Interviewer: The target is a DUF4180 domain-containing protein from Bacillota, with this sequence: MNYRVVNKNNVKYIEFASEAWKLSSEQDVVDCISICMEKDIYTIIFPSKVLSEDFFNLKTRLAGMALQKFINYHVKVAVIIEDEEQYNDRFKEMIMEANKGNNFRTFKNIQEAEIWISKL

The starting binder is a nanobody: QVQLVETGGGLVQPGGSLRLSCTASGFTFSDYDMHWVRQAPGKGLEWLSSIFSDPDYKSYADSVKGRFTISRDNAKNTLYLQMNSLQPDDTAVYFCARPDKRSERLGHAYWGQGTQVTVSS

The two are predicted to dock like this:
Amino acid sequence: MNYRVVNKNNVKYIEFASEAWKLSSEQDVVDCISICMEKDIYTIIFPSKVLSEDFFNLKTRLAGMALQKFINYHVKVAVIIEDEEQYNDRFKEMIMEANKGNNFRTFKNIQEAEIWISKL
Amino acid sequence: QVQLVETGGGLVQPGGSLRLSCTASGFTFSDYDMHWVRQAPGKGLEWLSSIFSDPDYKSYADSVKGRFTISRDNAKNTLYLQMNSLQPDDTAVYFCARPDKRSERLGHAYWGQGTQVTVSS
């Protein structure tokens, strides 16, 4: 999987890249958390293209499991979603509920995500 | 009361192998993810490997991938670390860790006393 450590303006996070890898299984979630533990950085940014179709399909339970594991490990997660209209109603409802908390949030661009991370 | 007891450390030559065990008591072992960490002399804690409450899910630090294997036996309340191809840089005190219910980060975990592994020619 491709990722980079970003450290700028008092903001630290791990950003995953979409070109060679997608989060598509529980093992992928475990691997993301493991990178957090290895780097001692507990904040992640995902571009939406990194998330598989199974993630967006709530019947697979991948997104629910992922959210629970990230919460359990106190990993703060931002997802960059430029166009929410392409996602089904069940997924939109899940992100509406997640956005009420301070553990998993969606943003239209990386600058808004970085502002959120700076206040954590 | 939560107790974790690590055993299996010792002195080994480079290239050698050791198997560490961690016996757990005072909690429902099968409900918890478990971790191995180590601390080399004069250094901070280094996360090595995790095995999740679903033991099909395991992960490893890059420094130990392909050499170390984590496993668990829930019937025996025991966590294992099989260490192969040991090198002098693996010399450390090895701890097993169980997350605190309030935080799953390693800084809030319950730890054992540790077991010394020394890799020396």
């Amino acid at each position: 999987m491709n990722y980079r450590v970003v450290n700028k303006n008092n903001v630290k996070y791990i950003e995953f890249a979409s070109e060679a890898w997608k989060l598509s299984s529980e093992q992928d979630v475990v691997d993301c958390i493991s990178i957090c533990m290895e780097k001692d950085i507990y904040t992640i940014i995902f571009p939406s293209k990194v998330l598989s179709e199974d993630f967006f399909n709530l019947k697979t339970r991948l997104a629910g499991m992922a959210l629970q594991k990230f919460i359990n490990y106190h990993v703060k997660v931002a997802v960059i979603i430029e166009d929410e209209e392409q996602y089904n109603d069940r997924f939109k409802e899940m992100i509406m509920e997640a956005n009420k908390g301070n553990n998993f949030r969606t943003f239209k661009n990386i600058q808004e995500a970085e502002i959120w991370i700076s206040k954590l | 009361q939560v107790q974790l007891v690590e055993t299996g450390g010792g002195l080994v030559q480079p290239g050698g192998s050791l198997r560490l065990s961690c016996t757990a008591s005072g909690f429902t072992f099968s409900d918890y993810d478990m971790h191995w960490v180590r601390q080399a002399p004069g250094k901070g804690l280094e996360w090595l490997s995790s095995i999740f409450s679903d033991p099909d899910y395991k992960s490893y630090a890059d420094s130990v991938k392909g050499r170390f294997t984590i496993s668990r036996d829930n019937a025996k309340n025991t966590l294992y670390l099989q260490m192969n191809s040991l090198q002098p840089d693996d010399t450390a005190v090895y701890f097993c860790a169980r997350p605190d219910k309030r935080s799953e980060r390693l800084g809030h975990a319950y730890w054992g006393q540790g077991t010394q592994v020394t890799v020396s020619s």

None of these binders has been made or assayed, so every structure and every effect on binding is a prediction.

The first trial is D33N. What does the binder's Asp33 do, and how does the amide compare?

Designer: Asp33, in CDR1, hydrogen-bonds to the target's Tyr73 and rests against it. The mutation ranks worse, and the variant has no reliable pose. Asparagine is nearly the same size, so the charged carboxylate may simply be the better partner for a tyrosine hydroxyl.

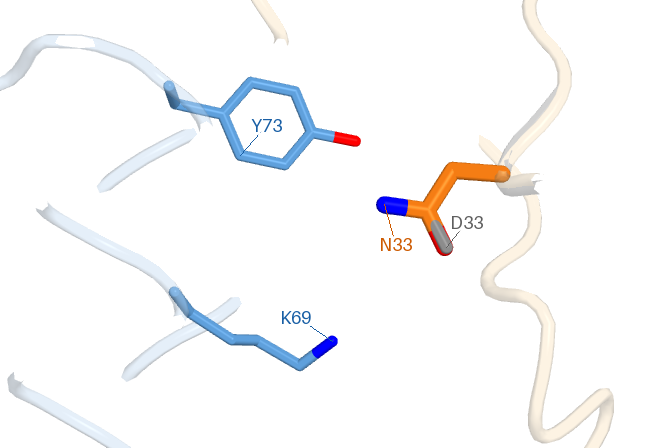
D33N laid onto the earlier design's pose, with the old side chain gray, the new one orange, and the target's Lys69 and Tyr73 blue. Only one of the repeated predictions is pictured each time, with dashes for its possible hydrogen bonds; the text follows the consensus of the predictions, so the two can differ.

Interviewer: What about D33Y, which swaps that partner of Tyr73 for another tyrosine?

Designer: It comes out far behind the starting design, and the prediction cannot place it with confidence. A large ring probably does not fit where the short aspartate sits.

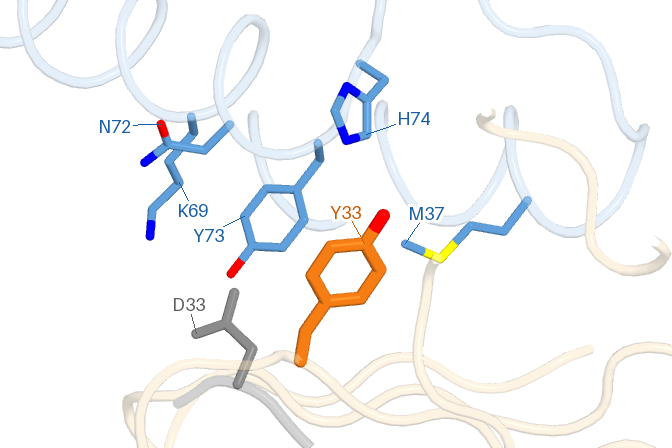
D33Y, with the target's Met37, Lys69, Asn72, Tyr73 and His74.

Interviewer: And D33F, the same ring without its hydroxyl?

Designer: That is also predicted to diminish binding greatly, with no dependable pose to inspect. Phenylalanine adds similar bulk and cannot replace the aspartate's hydrogen bond, either of which could account for the loss.

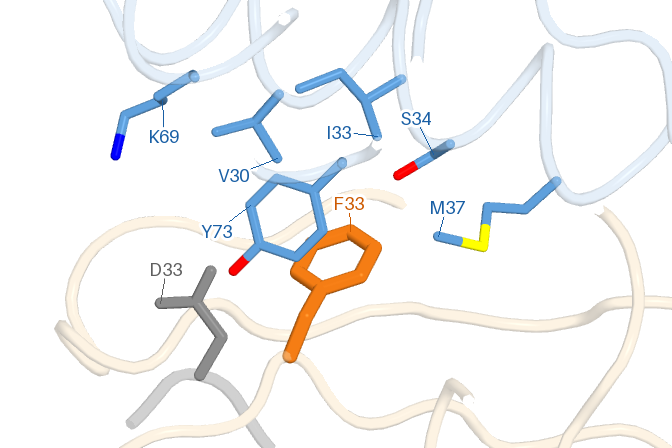
D33F among target residues including Val30, Met37 and Tyr73.

Interviewer: S59L moves to CDR2. What does it replace?

Designer: The binder's Ser59 hydrogen-bonds to Ser34, on a target helix. Leucine is expected to hurt badly, and the binding geometry becomes uncertain. The likely trouble is that a small polar contact gives way to a larger, greasy side chain with no hydroxyl.

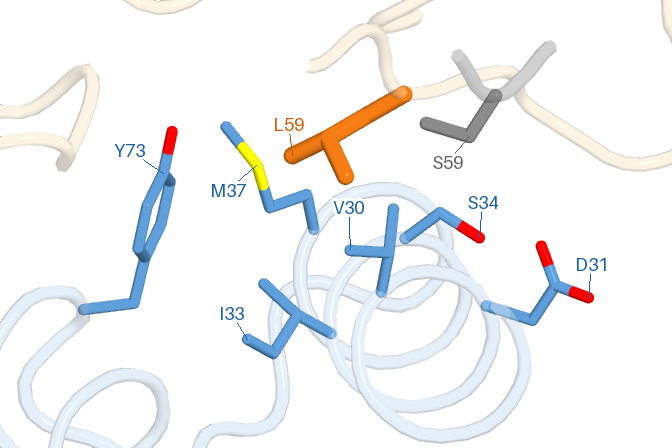
S59L, with target residues including Val30, Asp31 and Ser34.

Interviewer: How does S103G fare in CDR3?

Designer: The binder's Ser103 only grazes the target's Asn72 and His74. Glycine ranks worse and yields no trustworthy pose. Such faint contacts do not explain the result, though glycine might make the loop too flexible.

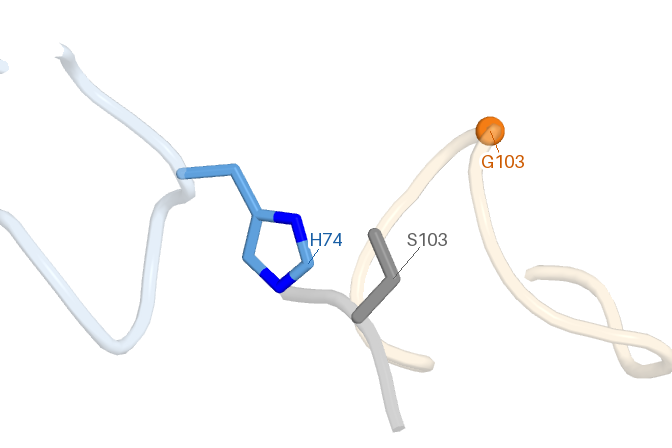
S103G laid onto the earlier design's pose, beside the target's His74.

Interviewer: Next door is E104N. What is the glutamate doing?

Designer: The binder's Glu104 lies against the target's Asn72 and Tyr73, and its backbone hydrogen-bonds to the backbone of Asn72. Asparagine is predicted to be harmful. Its placement is too uncertain to show why, and the starting design remains the incumbent.

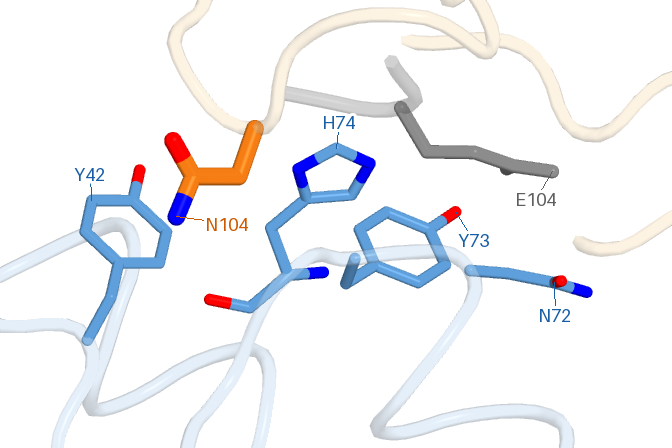
E104N laid onto the earlier design's pose, with the target's Tyr42, Asn72, Tyr73 and His74.

Interviewer: D33P returns to the aspartate that bonds to the target's Tyr73. What happens?

Designer: It ranks far worse, without a convincing pose. Proline's side chain cannot make that hydrogen bond, and its ring constrains the backbone, so it may also distort CDR1.

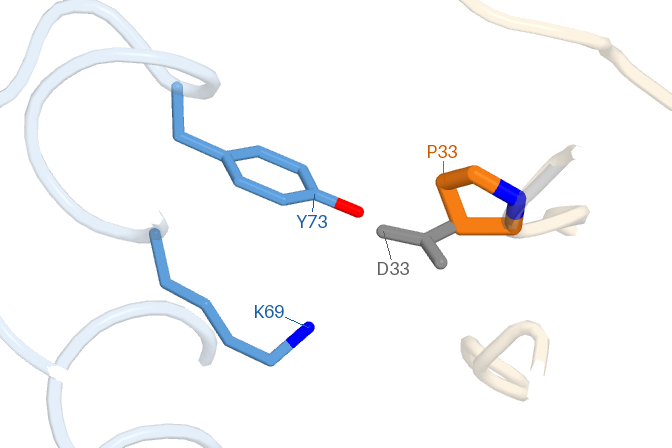
D33P laid onto the earlier design's pose, near the target's Lys69 and Tyr73.

Interviewer: E104Y replaces the glutamate lying against the target's Asn72 and Tyr73 with an aromatic residue. How does it do?

Designer: It is predicted to boost binding greatly and becomes the incumbent. Tyr104 keeps the same packing partners and the backbone hydrogen bond, while the binder's Ser103 now settles against the target's His74. The contacts change little for so large a gain. Tyrosine may seat the loop better, and shedding a negative charge may help near this acid-rich site.

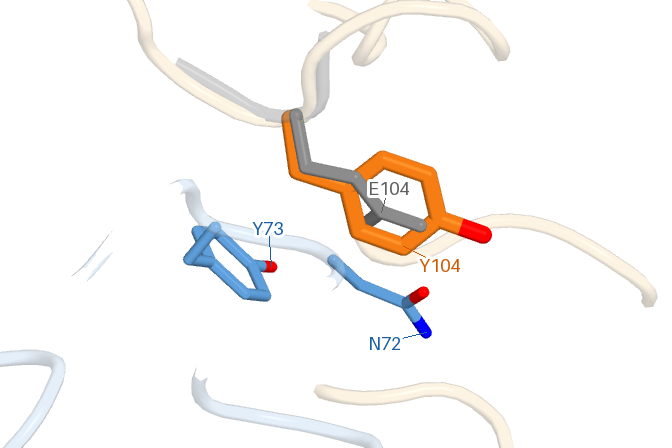
E104Y beside the target's Asn72 and Tyr73.

Interviewer: With E104Y carried forward, what does F52W do?

Designer: In the incumbent, Phe52 of CDR2 touches the target's Val30 and Tyr73. Tryptophan is predicted to be harmless, ranking about the same, and is not adopted. It keeps both contacts and also reaches the target's Ile33 and Lys69. There seems to be room for a larger ring, but touching more residues brings no clear benefit.

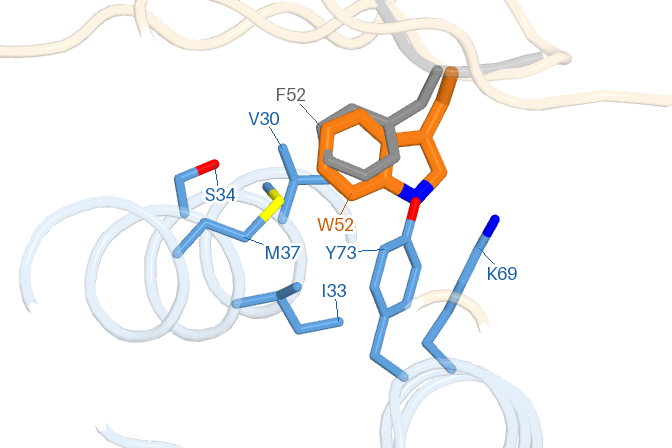
F52W, with target residues including Val30, Ile33, Lys69 and Tyr73.

Interviewer: R102E reverses a charge in CDR3. What does the arginine touch?

Designer: The binder's Arg102 hydrogen-bonds through its backbone to the target's His74. Glutamate comes out far behind in the prediction. That bond survives, but the binder's Tyr104 loses its backbone bond to the target's Asn72, and its Ser103 and Ala61 come away from the target's His74 and Glu38. New contacts from the binder's Asp33 and Ser59 do not compensate. Perhaps the added negative charge suits this acidic surface poorly and shifts the loop.

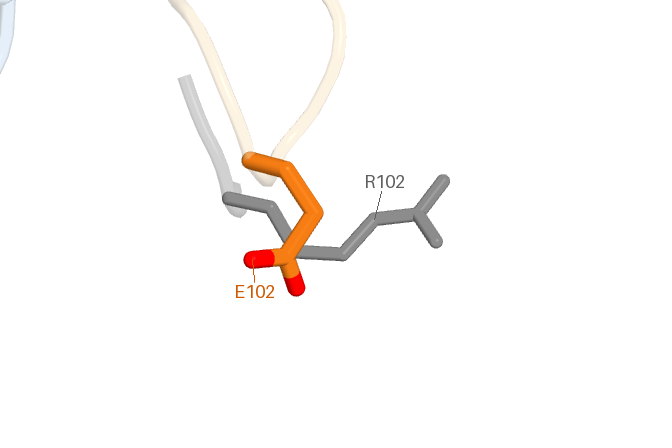
R102E, with no target residue close enough to be drawn.

Interviewer: What about R105W, in the same loop?

Designer: The binder's Arg105 lies against the target's Tyr42 and His74 and hydrogen-bonds to the His74 backbone. Tryptophan ranks far worse. It keeps both packing partners, but the hydrogen bond disappears, as does the contact between the binder's Ser103 and His74. A rigid ring apparently cannot stand in for arginine's long, flexible hydrogen-bond donor.

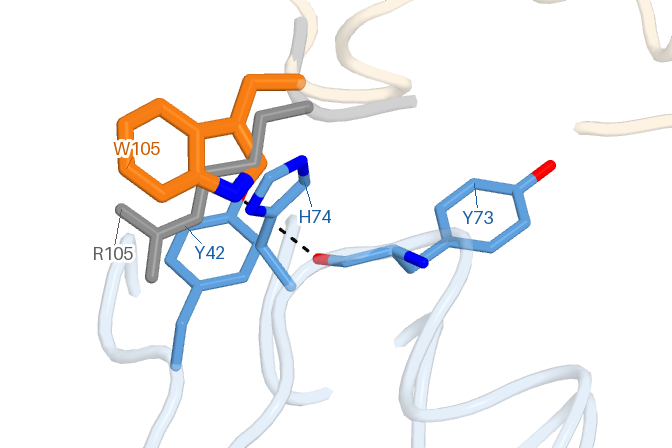
R105W, with the target's Tyr42, Tyr73 and His74.

Interviewer: D33V puts a small hydrophobic residue where the incumbent hydrogen-bonds to the target's Tyr73. What is the prediction?

Designer: It is expected to hurt. Valine touches Tyr73 without bonding to it. The binder's Phe52, Ser59 and Tyr104 pick up contacts, while its His35, Trp47 and Ala61 lose theirs with the target's Tyr73, Met37 and Glu38, respectively. Together with the other replacements here, this suggests that the short carboxylate itself matters.

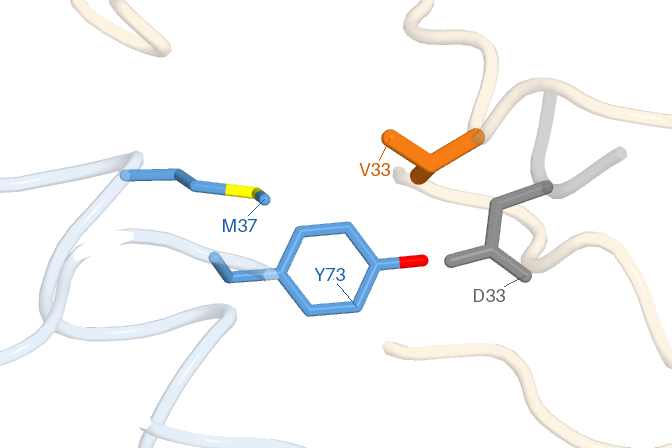
D33V beside the target's Met37 and Tyr73.

Interviewer: And R105L, at the arginine that meets the target's Tyr42 and His74?

Designer: Leucine ranks worse than the incumbent. Like tryptophan, it preserves the packing but loses the bond to the His74 backbone. The binder's Arg102 and Ser103 also let go of His74, so the arginine probably helps hold this whole stretch of CDR3 in place.

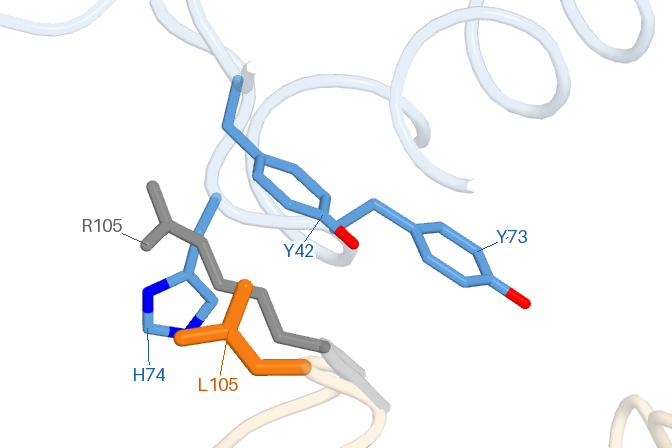
R105L, with the target's Tyr42, Tyr73 and His74.

Interviewer: Y57L is in CDR2. What is the tyrosine's role?

Designer: The binder's Tyr57 hydrogen-bonds to the target's Glu26 and lies along a helix, against Glu26, Gln27 and Val30. Leucine comes out ahead in the prediction and joins E104Y in the incumbent. It keeps those packing partners without the hydrogen bond, although the binder's Asp54 now sits near the like-charged Glu26. A compact aliphatic side chain may fit the helix better, and a surface hydrogen bond, competing with water, is often worth little.

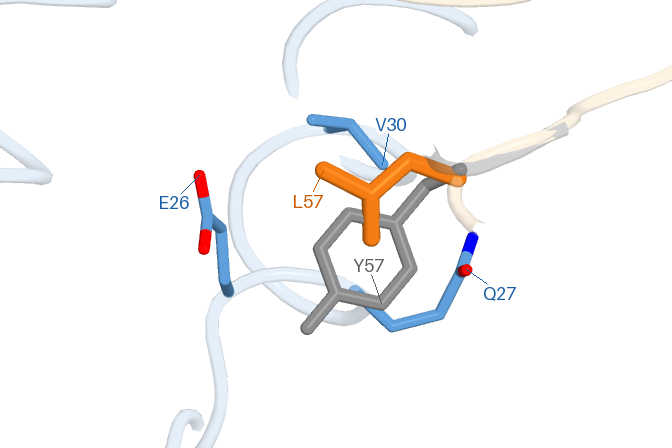
Y57L, with the target's Glu26, Gln27 and Val30.

Interviewer: On the Y57L/E104Y background, how does H35F compare?

Designer: His35, in the binder's CDR1, nestles against the target's Met37 and Tyr73. Phenylalanine is predicted to diminish binding. It touches the same residues, but in CDR3, Tyr104 loses its backbone bond to the target's Asn72, and Ser103 and Arg105 stop packing against the target's His74. The somewhat larger ring may nudge that loop out of position.

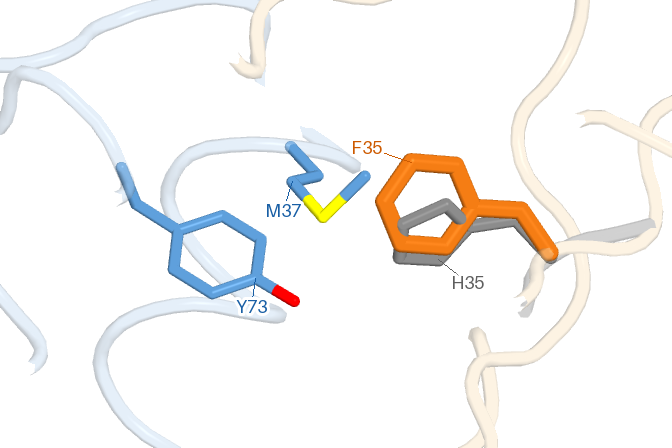
H35F beside the target's Met37 and Tyr73.

Interviewer: What if that histidine against Met37 and Tyr73 becomes aliphatic, as in H35I?

Designer: It ranks about level, so the incumbent stays. Isoleucine touches only Met37. The binder's Asp33, Ser59 and Pro99 gain contacts with the target's Tyr73, Asp31 and Met37, respectively. Its Ala61 and Asp62 leave the target's Glu38, which also separates a pair of like charges. These gains and losses plausibly cancel.

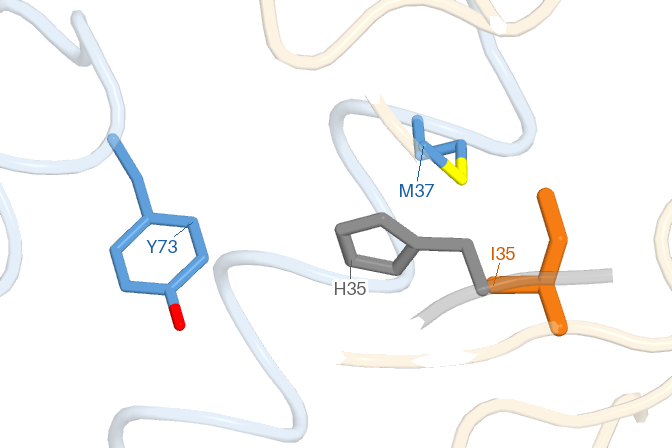
H35I beside the target's Met37 and Tyr73.

Interviewer: Y104V changes the tyrosine that rests on the target's Asn72 and Tyr73 and bonds to the Asn72 backbone. What follows?

Designer: Valine comes out behind in the prediction. It retains only the Tyr73 contact, and the binder's His35 and Ser103 lose touch with the target's Tyr73 and His74. Valine branches close to the backbone, which may disfavor the loop shape that pairs with Asn72.

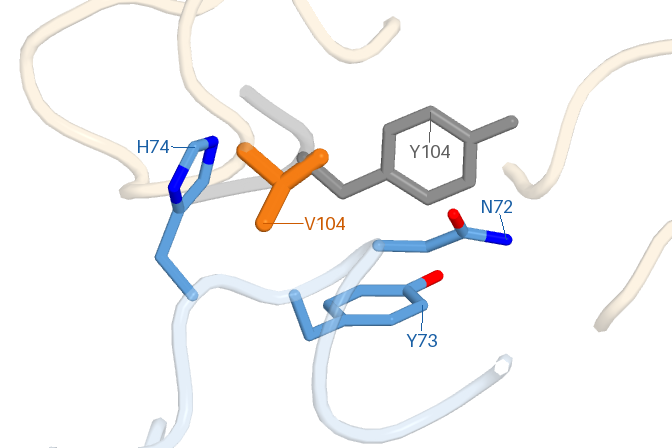
Y104V, with the target's Asn72, Tyr73 and His74.

Interviewer: And Y104G, which removes that tyrosine's side chain altogether?

Designer: It is predicted to be harmless, about even with the incumbent, and is not carried forward. Glycine gives up the tyrosine's contacts and bonds through its backbone to the target's Tyr42. The binder's Lys101 gains a backbone bond to the target's His74, and its Asp33 and Ser59 add contacts, while Ala61 and Asp62 part from the target's Glu38. Glycine's flexibility seems to allow another, comparable arrangement, so a ring is not essential here.

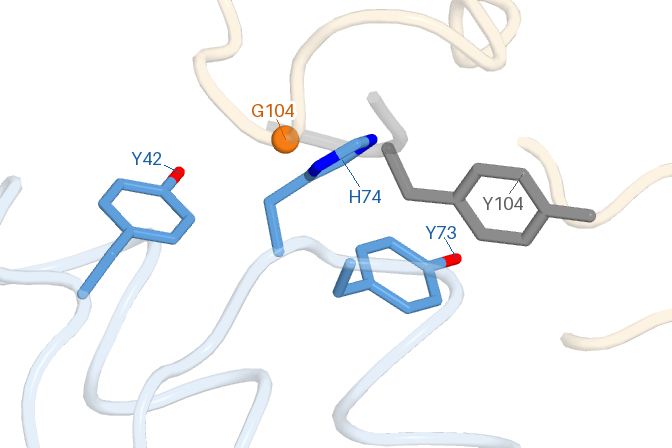
Y104G, with the old binder laid onto the new pose and the target's Tyr42, Tyr73 and His74 drawn.

Interviewer: Which design ranks best overall?

Designer: Y57L/E104Y, which ranks far better than the start and has a confidently predicted interface. Its sequence is: QVQLVETGGGLVQPGGSLRLSCTASGFTFSDYDMHWVRQAPGKGLEWLSSIFSDPDLKSYADSVKGRFTISRDNAKNTLYLQMNSLQPDDTAVYFCARPDKRSYRLGHAYWGQGTQVTVSS

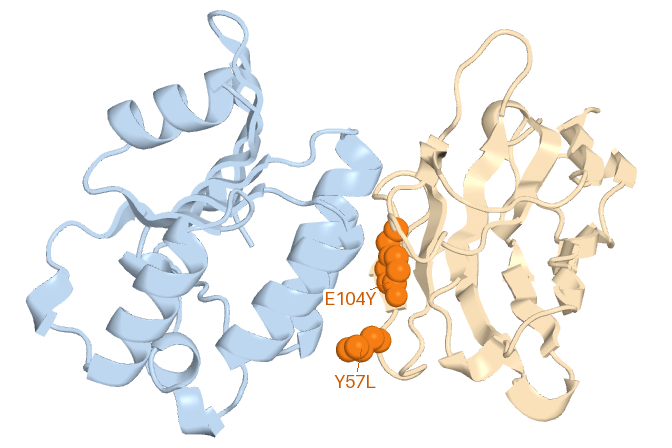
The whole final complex, with the target pale blue, the binder pale orange, and the side chains of Leu57 and Tyr104 as orange spheres.

Interviewer: So what does this target want from a binder?

Designer: The predictions favor a binder that grips the target's Asn72, Tyr73 and His74 while covering the helical surface from Glu26 to Glu38. In CDR3, they favor tyrosine at position 104, with glycine a comparable alternative, over glutamate, asparagine or valine. They also favor Arg105, which both packs and hydrogen-bonds, along with Arg102 and Ser103. In CDR1, aspartate at 33 outranks every replacement tried, and position 35 accepts histidine or isoleucine.

Along the helix, the predictions favor leucine at binder position 57, the small polar serine at 59, and either phenylalanine or tryptophan at 52. The framework's Trp47 also covers this surface, though no trial varies it.

The largest predicted losses come from aromatics or proline at 33, leucine at 59, glutamate at 102 and tryptophan at 105. Phenylalanine at 35, glycine at 103 and leucine at 105 are also expected to hurt. Hydrogen bonds need judging individually: the predictions favor keeping those at 33, 59 and 105, while the one at 57 can be given up.